# Substitutions in a nanobody modelled against citrate lyase acyl carrier protein

Target, bacterial citrate lyase acyl carrier protein: MELKKTAVAGTMESSDIMVTVEPRESGGIVLELTSSVMKQYGRRIERVIRETAAELGVEHALICAVDKGALDCTVRARVSAAIFRAAERENITWEVGK

Starting nanobody (VHH): QVQLVESGGGLVQAGGSLRLACIASGRTSGIIYMAWFRQAPGKEREFVAAILWRGGATYYGESVKGRFTISRDNAKNTVYLQMNRLKPEDTAVYFCAAIVRLGDGTYYSLAKMFWGQGTQVTVSS

A model of the two together, with the target as the first chain:
Amino acid sequence: MELKKTAVAGTMESSDIMVTVEPRESGGIVLELTSSVMKQYGRRIERVIRETAAELGVEHALICAVDKGALDCTVRARVSAAIFRAAERENITWEVGK
Amino acid sequence: QVQLVESGGGLVQAGGSLRLACIASGRTSGIIYMAWFRQAPGKEREFVAAILWRGGATYYGESVKGRFTISRDNAKNTVYLQMNRLKPEDTAVYFCAAIVRLGDGTYYSLAKMFWGQGTQVTVSS
Repeated sequence: MELKKTAVAGTMESSDIMVTVEPRESGGIVLELTSSVMKQYGRRIERVIRETAAELGVEHALICAVDKGALDCTVRARVSAAIFRAAERENITWEVGK
Repeated sequence: QVQLVESGGGLVQAGGSLRLACIASGRTSGIIYMAWFRQAPGKEREFVAAILWRGGATYYGESVKGRFTISRDNAKNTVYLQMNRLKPEDTAVYFCAAIVRLGDGTYYSLAKMFWGQGTQVTVSS
């Protein structure tokens, strides 16, 4: 999936994660992560972010994430939303193939 | 290596307004977000508002949506919080925060949240 612009999803509210996705031409997925539970869960949060980006076919991006204790499902949802917003403007829809 | 200094706190009657300011200094080129949090006695620090430093997109906590406005002046490295229709429950110490890129932007970098010392806002009824 080709990214066209910087996009954001989520908030810095308790139990949420704010995710910023910025396009890059090279360098892979660079992750800038801070978390209120960084010591206990930082590696897991990183894994979920990277797996979600890879599943959506993102090869190069800068991802900034500010986590306030989000569940894995919330992390996936916010990363996905940010990526789709960043790729928006090519008439891509959530209903792929229509 | 970012220092944050808040100002503009004080005493105000319910229904009134205040404008907080926060000046960032030091290594400000790595700022990703500026934000406001608040903490009332005996409570956890609560998210109030954030602004994406480049591009200026804004985000608000549910309890302040529609009443508070975050804005920035990038030339002065300053973020503002305009607080309107203040309520007694808005009484808290308001903290400026900066989310700053620590690494060189390669494969993996950390970000860090830096905090100001806080400014007291007291809303009387």

The site lay across several target strands, an adjoining loop and a helix. The nanobody's CDR1, CDR2 and framework covered the region around target Met12, Met18 and Thr20. CDR3 ran along the target strand from Leu31 to Thr34 and reached Glu46 and Arg50 on the target helix.

All structures were computed rather than measured, so every effect on binding is a prediction. Each trial modified the best design so far, called the incumbent. Numbering is sequential along each chain, without an antibody scheme, and residues belong to the binder unless assigned to the target.

## 1. Gly105Asp + Tyr107Arg

In CDR3, Gly105 grazed target Arg24 and Val30, while Tyr107 lay against target Arg50 and hydrogen-bonded to it through the backbone. Our calculations indicated that the pair strongly disfavored complex formation. No reliable binding geometry emerged. An arginine placed beside target Arg50 may have been repelled.

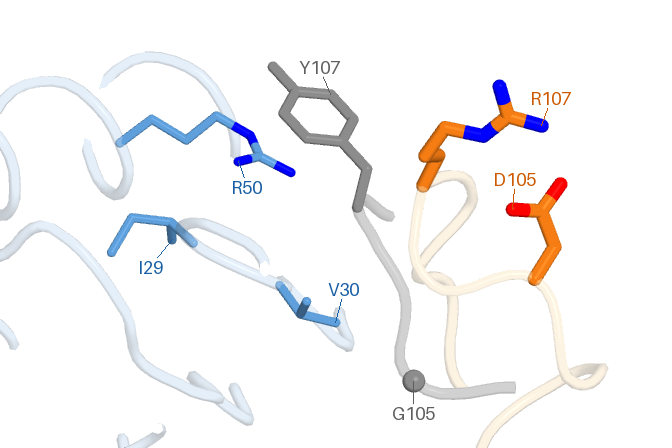
Tyr107Arg + Gly105Asp, with old side chains in gray, new ones in orange, and target Ile29, Val30 and Arg50 in blue. Only one of the repeated predictions is pictured each time, with dashes for its possible hydrogen bonds; the text follows the consensus of the predictions, so the two can differ.

## 2. Ile99Leu + Met113Arg

Ile99 in CDR3 rested on target Met12 and Val66, and Met113 lightly contacted target Thr34, Val66 and Lys68. The predicted effect was much weaker binding. The variant could not be placed with confidence. Leucine may have fitted the hydrophobic patch poorly, or arginine may have been unwelcome near target Lys68.

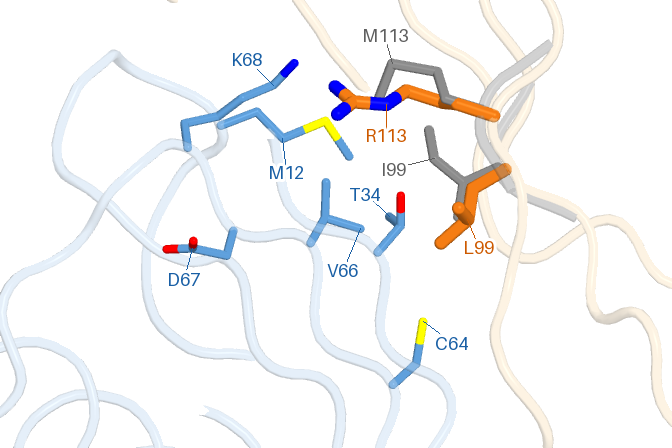
Met113Arg + Ile99Leu, overlaid on the incumbent's pose, near target Met12, Thr34, Val66 and Lys68.

## 3. Tyr33Phe + Gly105Asp

Tyr33 in CDR1 contacted target Met12 and Met18 and hydrogen-bonded to target Thr20; Gly105 sat at the interface edge. The modelled outcome was a large regression from the incumbent. The complex was poorly defined, leaving the lost hydroxyl and the loss of glycine's flexibility as possible causes.

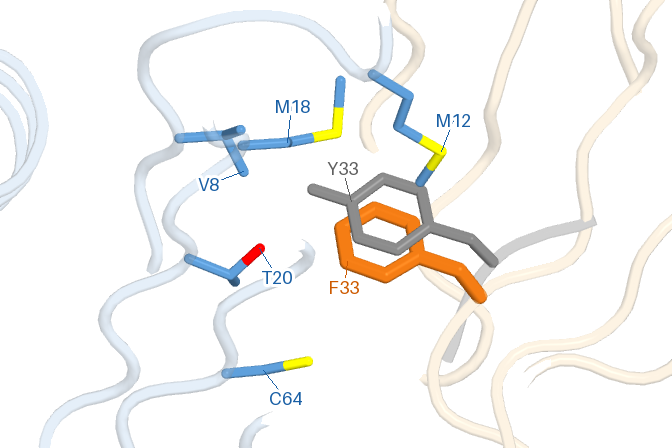
Tyr33Phe near target Met12, Met18 and Thr20.

## 4. Ile99Met + Tyr108Lys

Ile99 touched target Met12 and Val66, while Tyr108, also in CDR3, lay against target Leu31 and Glu46. The calculations indicated that these substitutions greatly disfavored association. No dependable contacts could be assigned. Lysine could in principle pair with target Glu46, but was perhaps a poor replacement for a ring covering target Leu31.

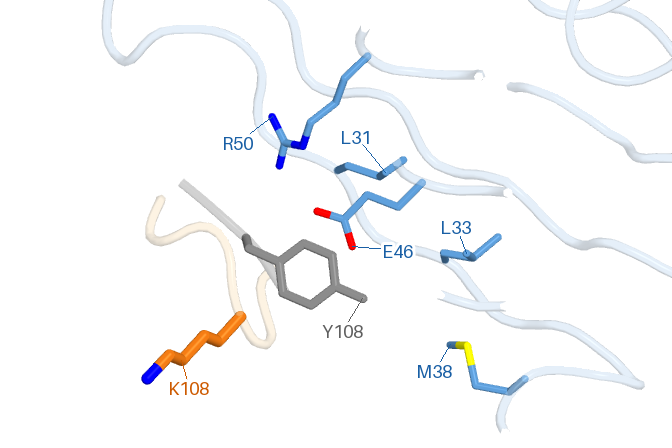
Tyr108Lys near target Leu31, Leu33, Met38 and Glu46.

## 5. Tyr33Phe + Tyr107Arg

Tyr33 engaged target Met12, Met18 and Thr20, and Tyr107 engaged target Arg50. Binding was predicted to weaken. The variant's placement was uncertain. The decline was smaller than when either substitution accompanied Gly105Asp, suggesting that the aspartate had carried a cost of its own.

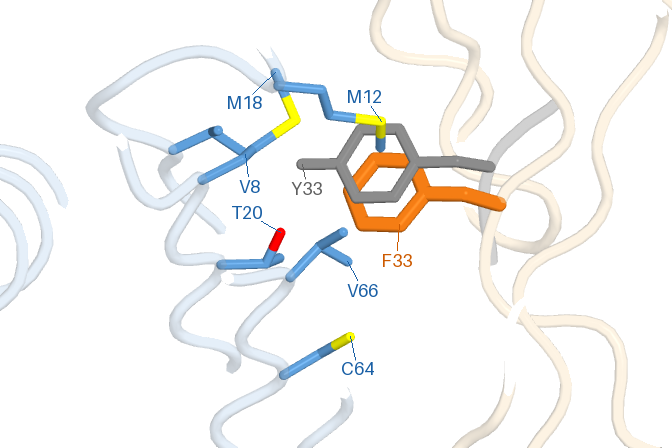
Tyr33Phe with target Met12, Met18, Thr20 and Val66.

## 6. Tyr33Leu + Leu110Met

Tyr33 linked target Met12 and Met18 with target Thr20, whereas Leu110 in CDR3 only brushed target Leu33 and Met38. The computed result fell far below the incumbent, which remained the starting design. Without a trustworthy arrangement of the chains, the loss could not be traced to either substitution.

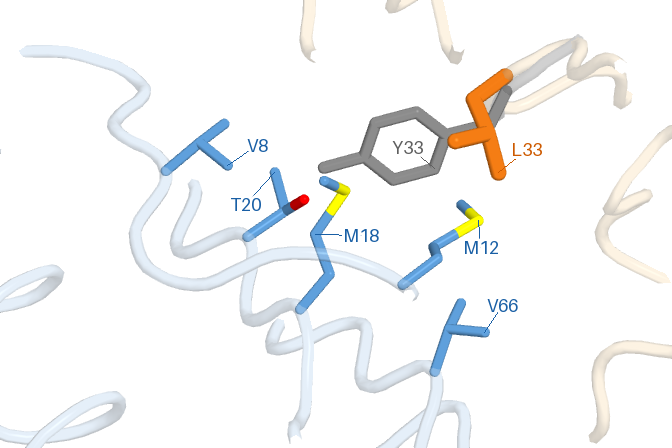
Tyr33Leu, overlaid on the incumbent's pose, near target Met12, Met18 and Thr20.

## 7. Met34Thr + Tyr59Asn + Ile99Val

Met34 in CDR1 had no persistent target contact. Tyr59 in CDR2 lay on target Val8 and Met18, and Ile99 on target Met12 and Val66. Our calculations indicated that the combination favored complex formation, and it became the incumbent.

Asn59 hydrogen-bonded to the backbone of target Gly10, Val99 retained target Val66, and Thr34 stayed out of steady contact. Tyr33 additionally reached target Val66 and the backbone of target Thr20, while Ala50 reached target Met18. Smaller side chains may have let this face settle closer, although no single substitution could be credited.

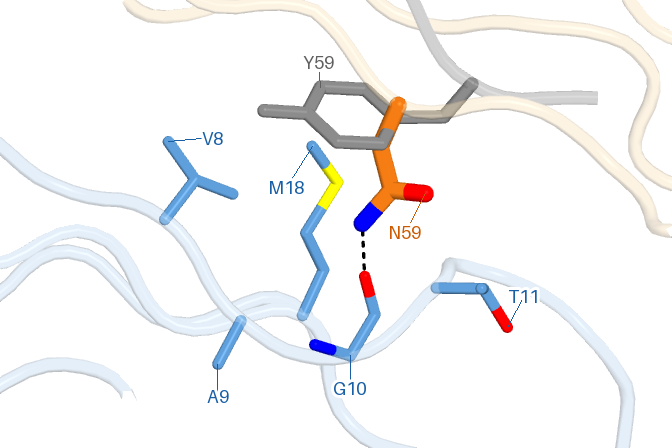
Tyr59Asn near target Val8, Gly10 and Met18.

## 8. Leu52Ile + Tyr107Gly

Leu52 in CDR2 touched target Thr20. Tyr107 lay against and hydrogen-bonded to target Arg50, and its backbone paired with that of target Leu31. The predicted effect was weaker binding.

Ile52 added contact with target Val8, and Arg54 formed a salt bridge with target Glu22. However, Gly107 made no lasting contact, and Tyr108 lost target Leu31. Loosening this part of CDR3 probably outweighed the gains.

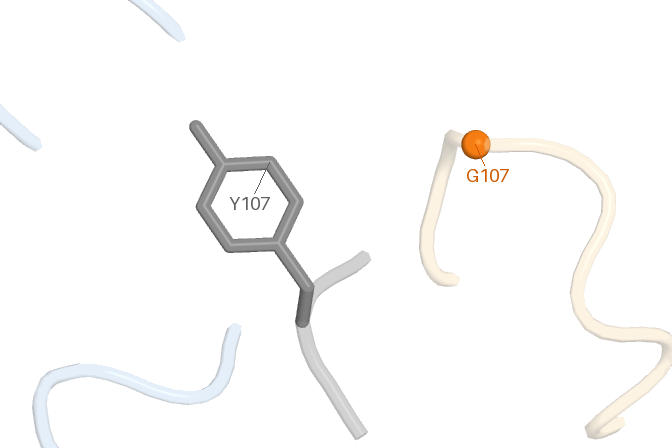
Tyr107Gly, with the earlier binder overlaid on the new pose and no target residue close enough to draw.

## 9. Arg101Phe + Ala111Leu

In CDR3, Arg101 formed a salt bridge with target Glu32. Ala111 sat against target Thr34 and made backbone hydrogen bonds to target Leu33 and Thr34. The prediction was a large step back from the incumbent, with no well-defined complex. Phenylalanine could not supply the charge pairing, and leucine may have crowded the target strand.

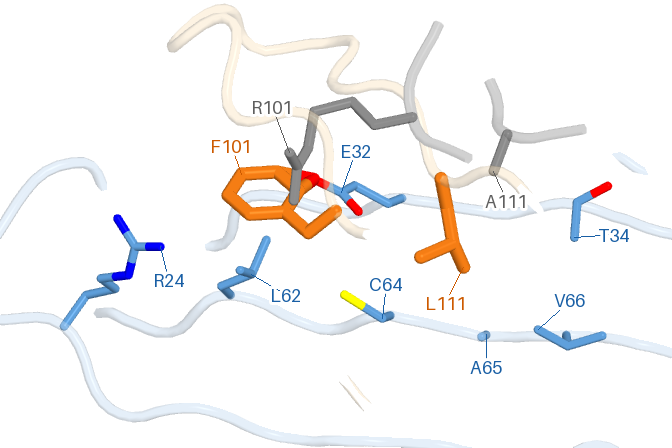
Ala111Leu + Arg101Phe near target Glu32, Thr34 and Cys64.

## 10. Asn59Asp + Tyr108Trp

Asn59 hydrogen-bonded to the backbone of target Gly10, and Tyr108 contacted target Leu31, Leu33 and Glu46. The calculations indicated that the pair strongly disfavored complex formation. The new contacts could not be resolved. Aspartate lacks asparagine's hydrogen-bond donor, and tryptophan may have been too bulky between strand and helix.

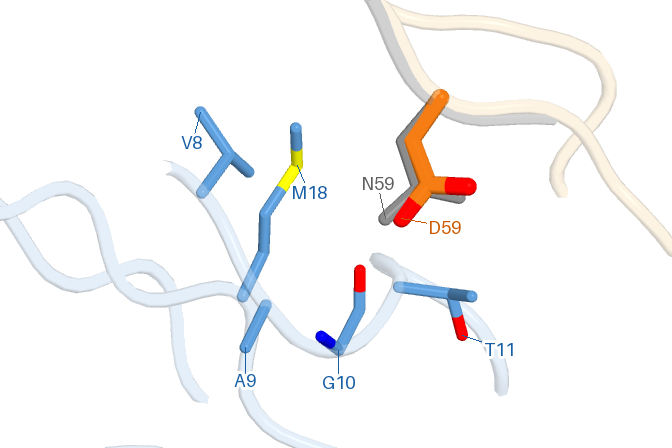
Asn59Asp, overlaid on the incumbent's pose, near target Val8, Gly10 and Thr11.

## 11. Tyr33Gly + Thr106Ala + Ala111Ser

Tyr33 covered target Met12, Met18 and Val66 and hydrogen-bonded to target Thr20 and Cys64. Thr106 in CDR3 skimmed target Gly27 and Val30, and Ala111 adjoined target Leu33 and Thr34. Binding was expected to become much weaker. No credible placement was found. Removing the whole side chain at position 33 plausibly left a cavity, though the other substitutions may have contributed.

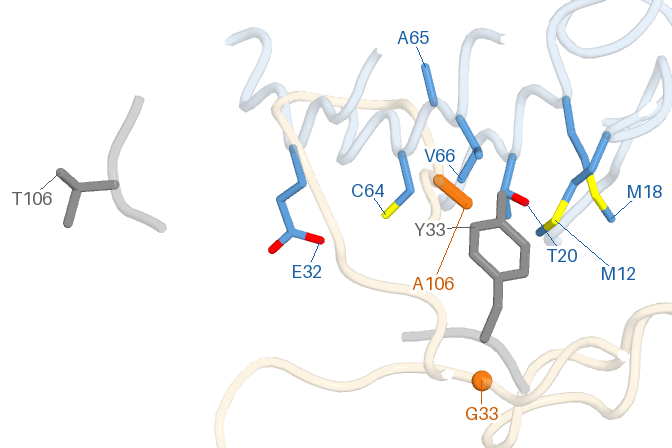
Tyr33Gly + Thr106Ala, overlaid on the incumbent's pose, with target Met12, Met18, Thr20 and Val66.

## 12. Tyr33Phe + Ala57Phe

Besides its hydrophobic contacts, Tyr33 hydrogen-bonded to target Thr20 and the backbone of target Cys64. Ala57 in CDR2 touched target Val8. The modelled outcome was a regression from the incumbent.

Phe33 lay against target Met12, Met18, Cys64 and Val66 but made no hydrogen bonds, and Phe57 still reached only target Val8. Keeping the ring's bulk without its polar anchoring may have been costly, with little compensation from position 57.

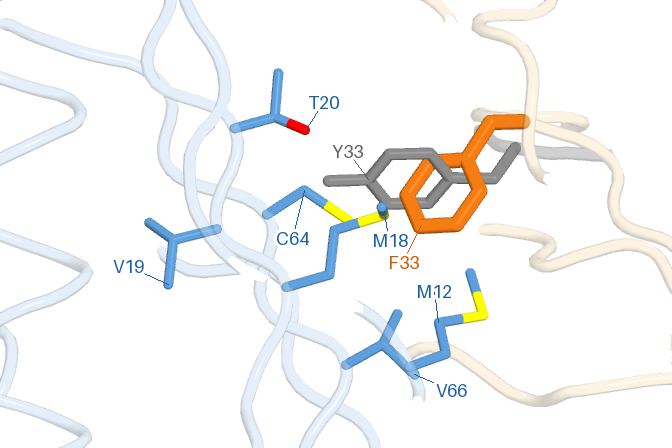
Tyr33Phe among target Met12, Met18, Thr20, Cys64 and Val66.

## 13. Gly105Tyr + Ser109Thr

Gly105 made marginal contact with target Val30, and Ser109 in CDR3 paired backbone to backbone with target Leu31 and Leu33. Our calculations indicated that the substitutions favored association, and both were carried forward.

Thr109 kept the pairing and added contact with target Glu32, while Tyr105 had no stable partner. Arg54 gained a salt bridge with target Glu22, albeit near the like-charged target Arg24. Tyr107 shifted its packing from target Arg50 to Arg43 and lost its backbone bond to target Leu31. Threonine's preference for strand conformations may have steadied the pairing, but its effect was not isolated.

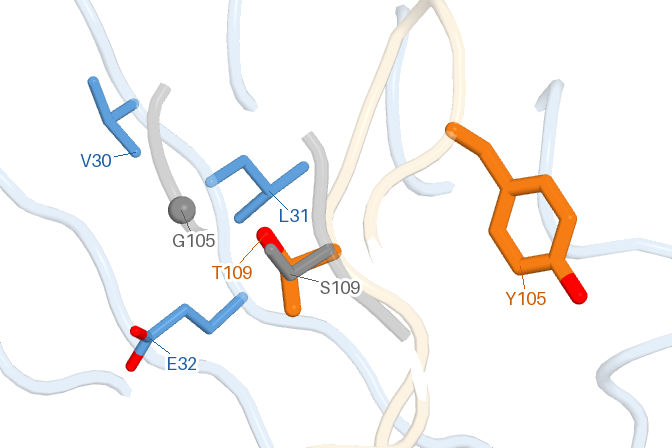
Ser109Thr + Gly105Tyr near target Val30, Leu31 and Glu32.

## 14. Ile32Asn + Arg101Lys

Ile32 in CDR1 rested on target Glu32 and Cys64, and Arg101 formed a salt bridge with the same glutamate. The predicted effect was far weaker binding.

Asn32 retained target Cys64 and hydrogen-bonded to target Glu32, but Lys101 scarcely reached that residue. Positive charge alone appeared insufficient, perhaps because lysine lacks arginine's reach and broad bonding head. Reduced hydrophobicity at position 32 may also have mattered.

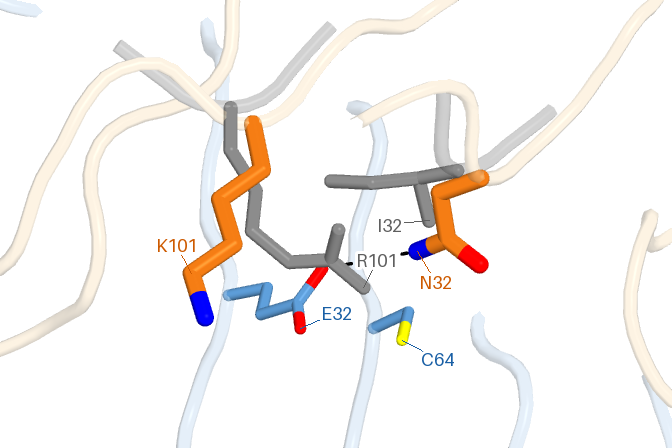
Ile32Asn + Arg101Lys near target Glu32 and Cys64.

## 15. Tyr33Thr + Ala50Gly

Tyr33 contacted target Met12, Met18, Thr20, Cys64 and Val66, and Ala50 in CDR2 shared the methionines. The computed result was a major regression from the incumbent, and the binding geometry was unreliable. Shortening both residues probably left the target methionines poorly covered.

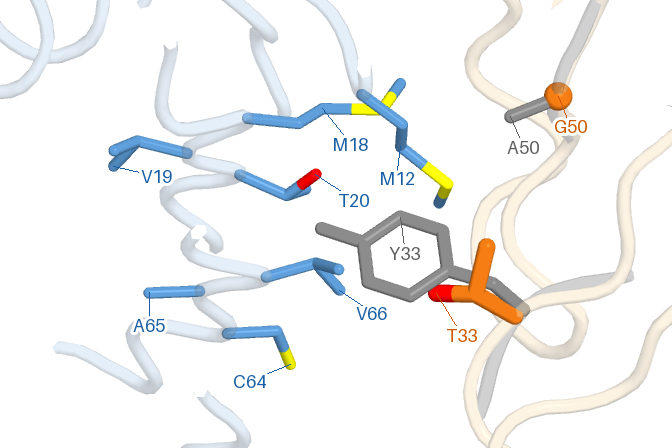
Tyr33Thr + Ala50Gly, overlaid on the incumbent's pose, near target Met12, Met18 and Thr20.

## 16. Tyr33Leu + Leu52Met

Tyr33 spanned the same hydrophobic patch, with hydrogen bonds to target Thr20 and Cys64, and Leu52 touched target Thr20. The calculations indicated that this pair favored complex formation, making it the incumbent.

Binder Leu33 kept only target Met12, but Met52 contacted target Thr20 and Cys64. Phe47 gained a backbone hydrogen bond to target Glu13 and Arg54 settled against target Glu22, while Ala50 lost target Met12. Methionine may have covered surface vacated by the tyrosine. Because Tyr33Leu had fared badly alongside Leu110Met in trial 6, its value probably depended on the accompanying residues.

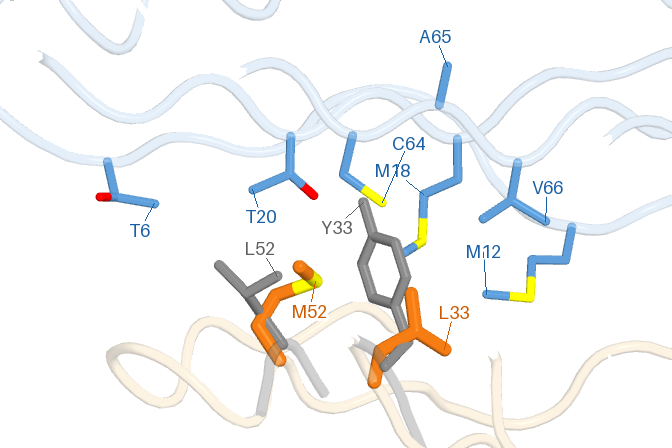
Tyr33Leu + Leu52Met near target Met12, Met18, Thr20 and Cys64.

## 17. Tyr108Ile + Thr109Arg

Tyr108 lay among target Leu31, Leu33, Met38 and Glu46. Thr109 paired with the target strand and touched target Glu32. Binding was predicted to weaken greatly.

Arg109 preserved the pairing, reached target Val30 and formed a salt bridge with target Glu32. However, Ile108 lost target Leu33 and Met38, Leu110 lost target Met38, and Tyr107 no longer rested on target Arg43 and Glu46. The new salt bridge apparently could not offset the lost packing on the helical side.

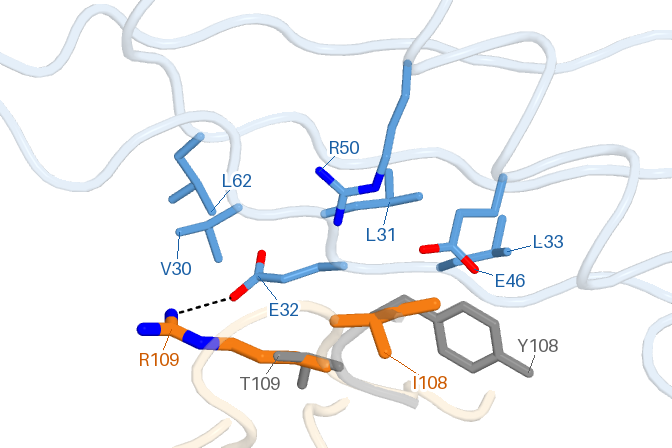
Thr109Arg + Tyr108Ile near target Val30, Leu31, Glu32, Leu33 and Glu46.

## 18. Ala35Gln + Tyr107Val

Ala35 in CDR1 touched target Met12. Tyr107 lay against target Arg43 and Glu46, with a backbone hydrogen bond to target Arg50. The prediction fell far short of the incumbent and offered no dependable structure. Glutamine may have crowded target Met12, and valine was probably too short to lie along the helix.

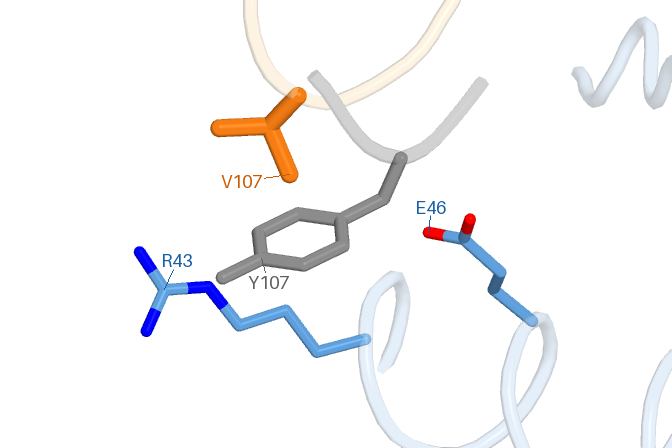
Tyr107Val near target Arg43 and Glu46.

## 19. Arg101Ile + Tyr107Arg

Arg101 paired with target Glu32, and Tyr107 contacted target Arg43, Glu46 and Arg50. Our calculations indicated that the substitutions strongly disfavored complex formation. The chains could not be positioned confidently. Losing the salt bridge and bringing positive charge toward the target's arginines were both plausible causes.

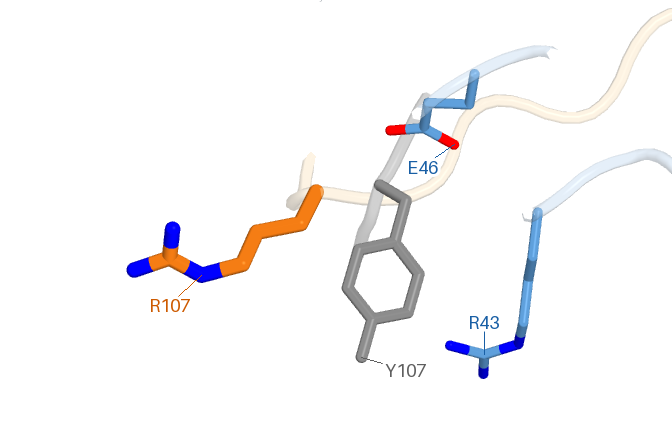
Tyr107Arg near target Arg43 and Glu46.

## Final design

The best design came from trial 16 and was predicted to bind far better than the start. It carried Tyr33Leu + Met34Thr + Leu52Met + Tyr59Asn + Ile99Val + Gly105Tyr + Ser109Thr.

Final sequence: QVQLVESGGGLVQAGGSLRLACIASGRTSGIILTAWFRQAPGKEREFVAAIMWRGGATNYGESVKGRFTISRDNAKNTVYLQMNRLKPEDTAVYFCAAVVRLGDYTYYTLAKMFWGQGTQVTVSS

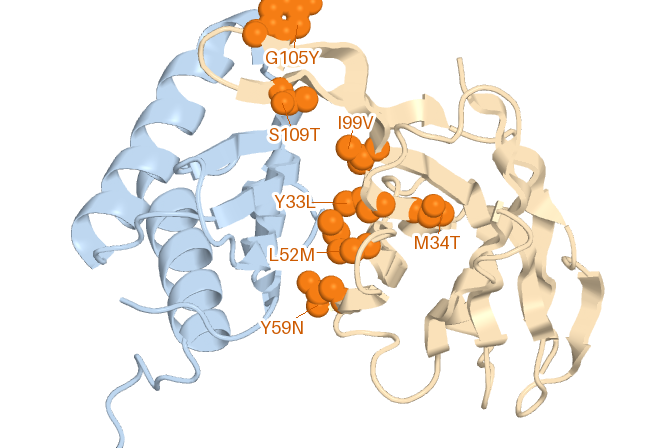
The final complex, with the target in pale blue, the binder in pale orange, and side chains that differ from the start as orange spheres.

## What the predictions favored

Because substitutions were always combined, preferences at individual positions remain inferences. Along the target strand from Leu31 to Thr34, the predictions favored backbone pairing through binder positions 109 and 111, with threonine at the first and a small alanine at the second. They also favored arginine at 101 for a salt bridge with target Glu32, and tyrosines at 107 and 108 to cover the helix and the adjoining hydrophobic surface.

Around target Met12, Met18, Cys64 and Val66, the favored surface was nonpolar and closely fitted: Ile32, leucine at 33 together with methionine at 52, alanines at 35 and 50, valine at 99, and framework Phe37 and Phe47. At its margins, neutral Asn59 bonded to the backbone of target Gly10, and Arg54 paired with target Glu22.

The predictions argued against replacing Arg101, even with lysine, or exchanging Tyr107, Tyr108 or Ala111. Designs with phenylalanine, glycine or threonine at 33, aspartate at 59 or 105, or leucine or methionine at 99 also fared poorly. An added salt bridge did not rescue designs that gave up CDR3 packing against the helix.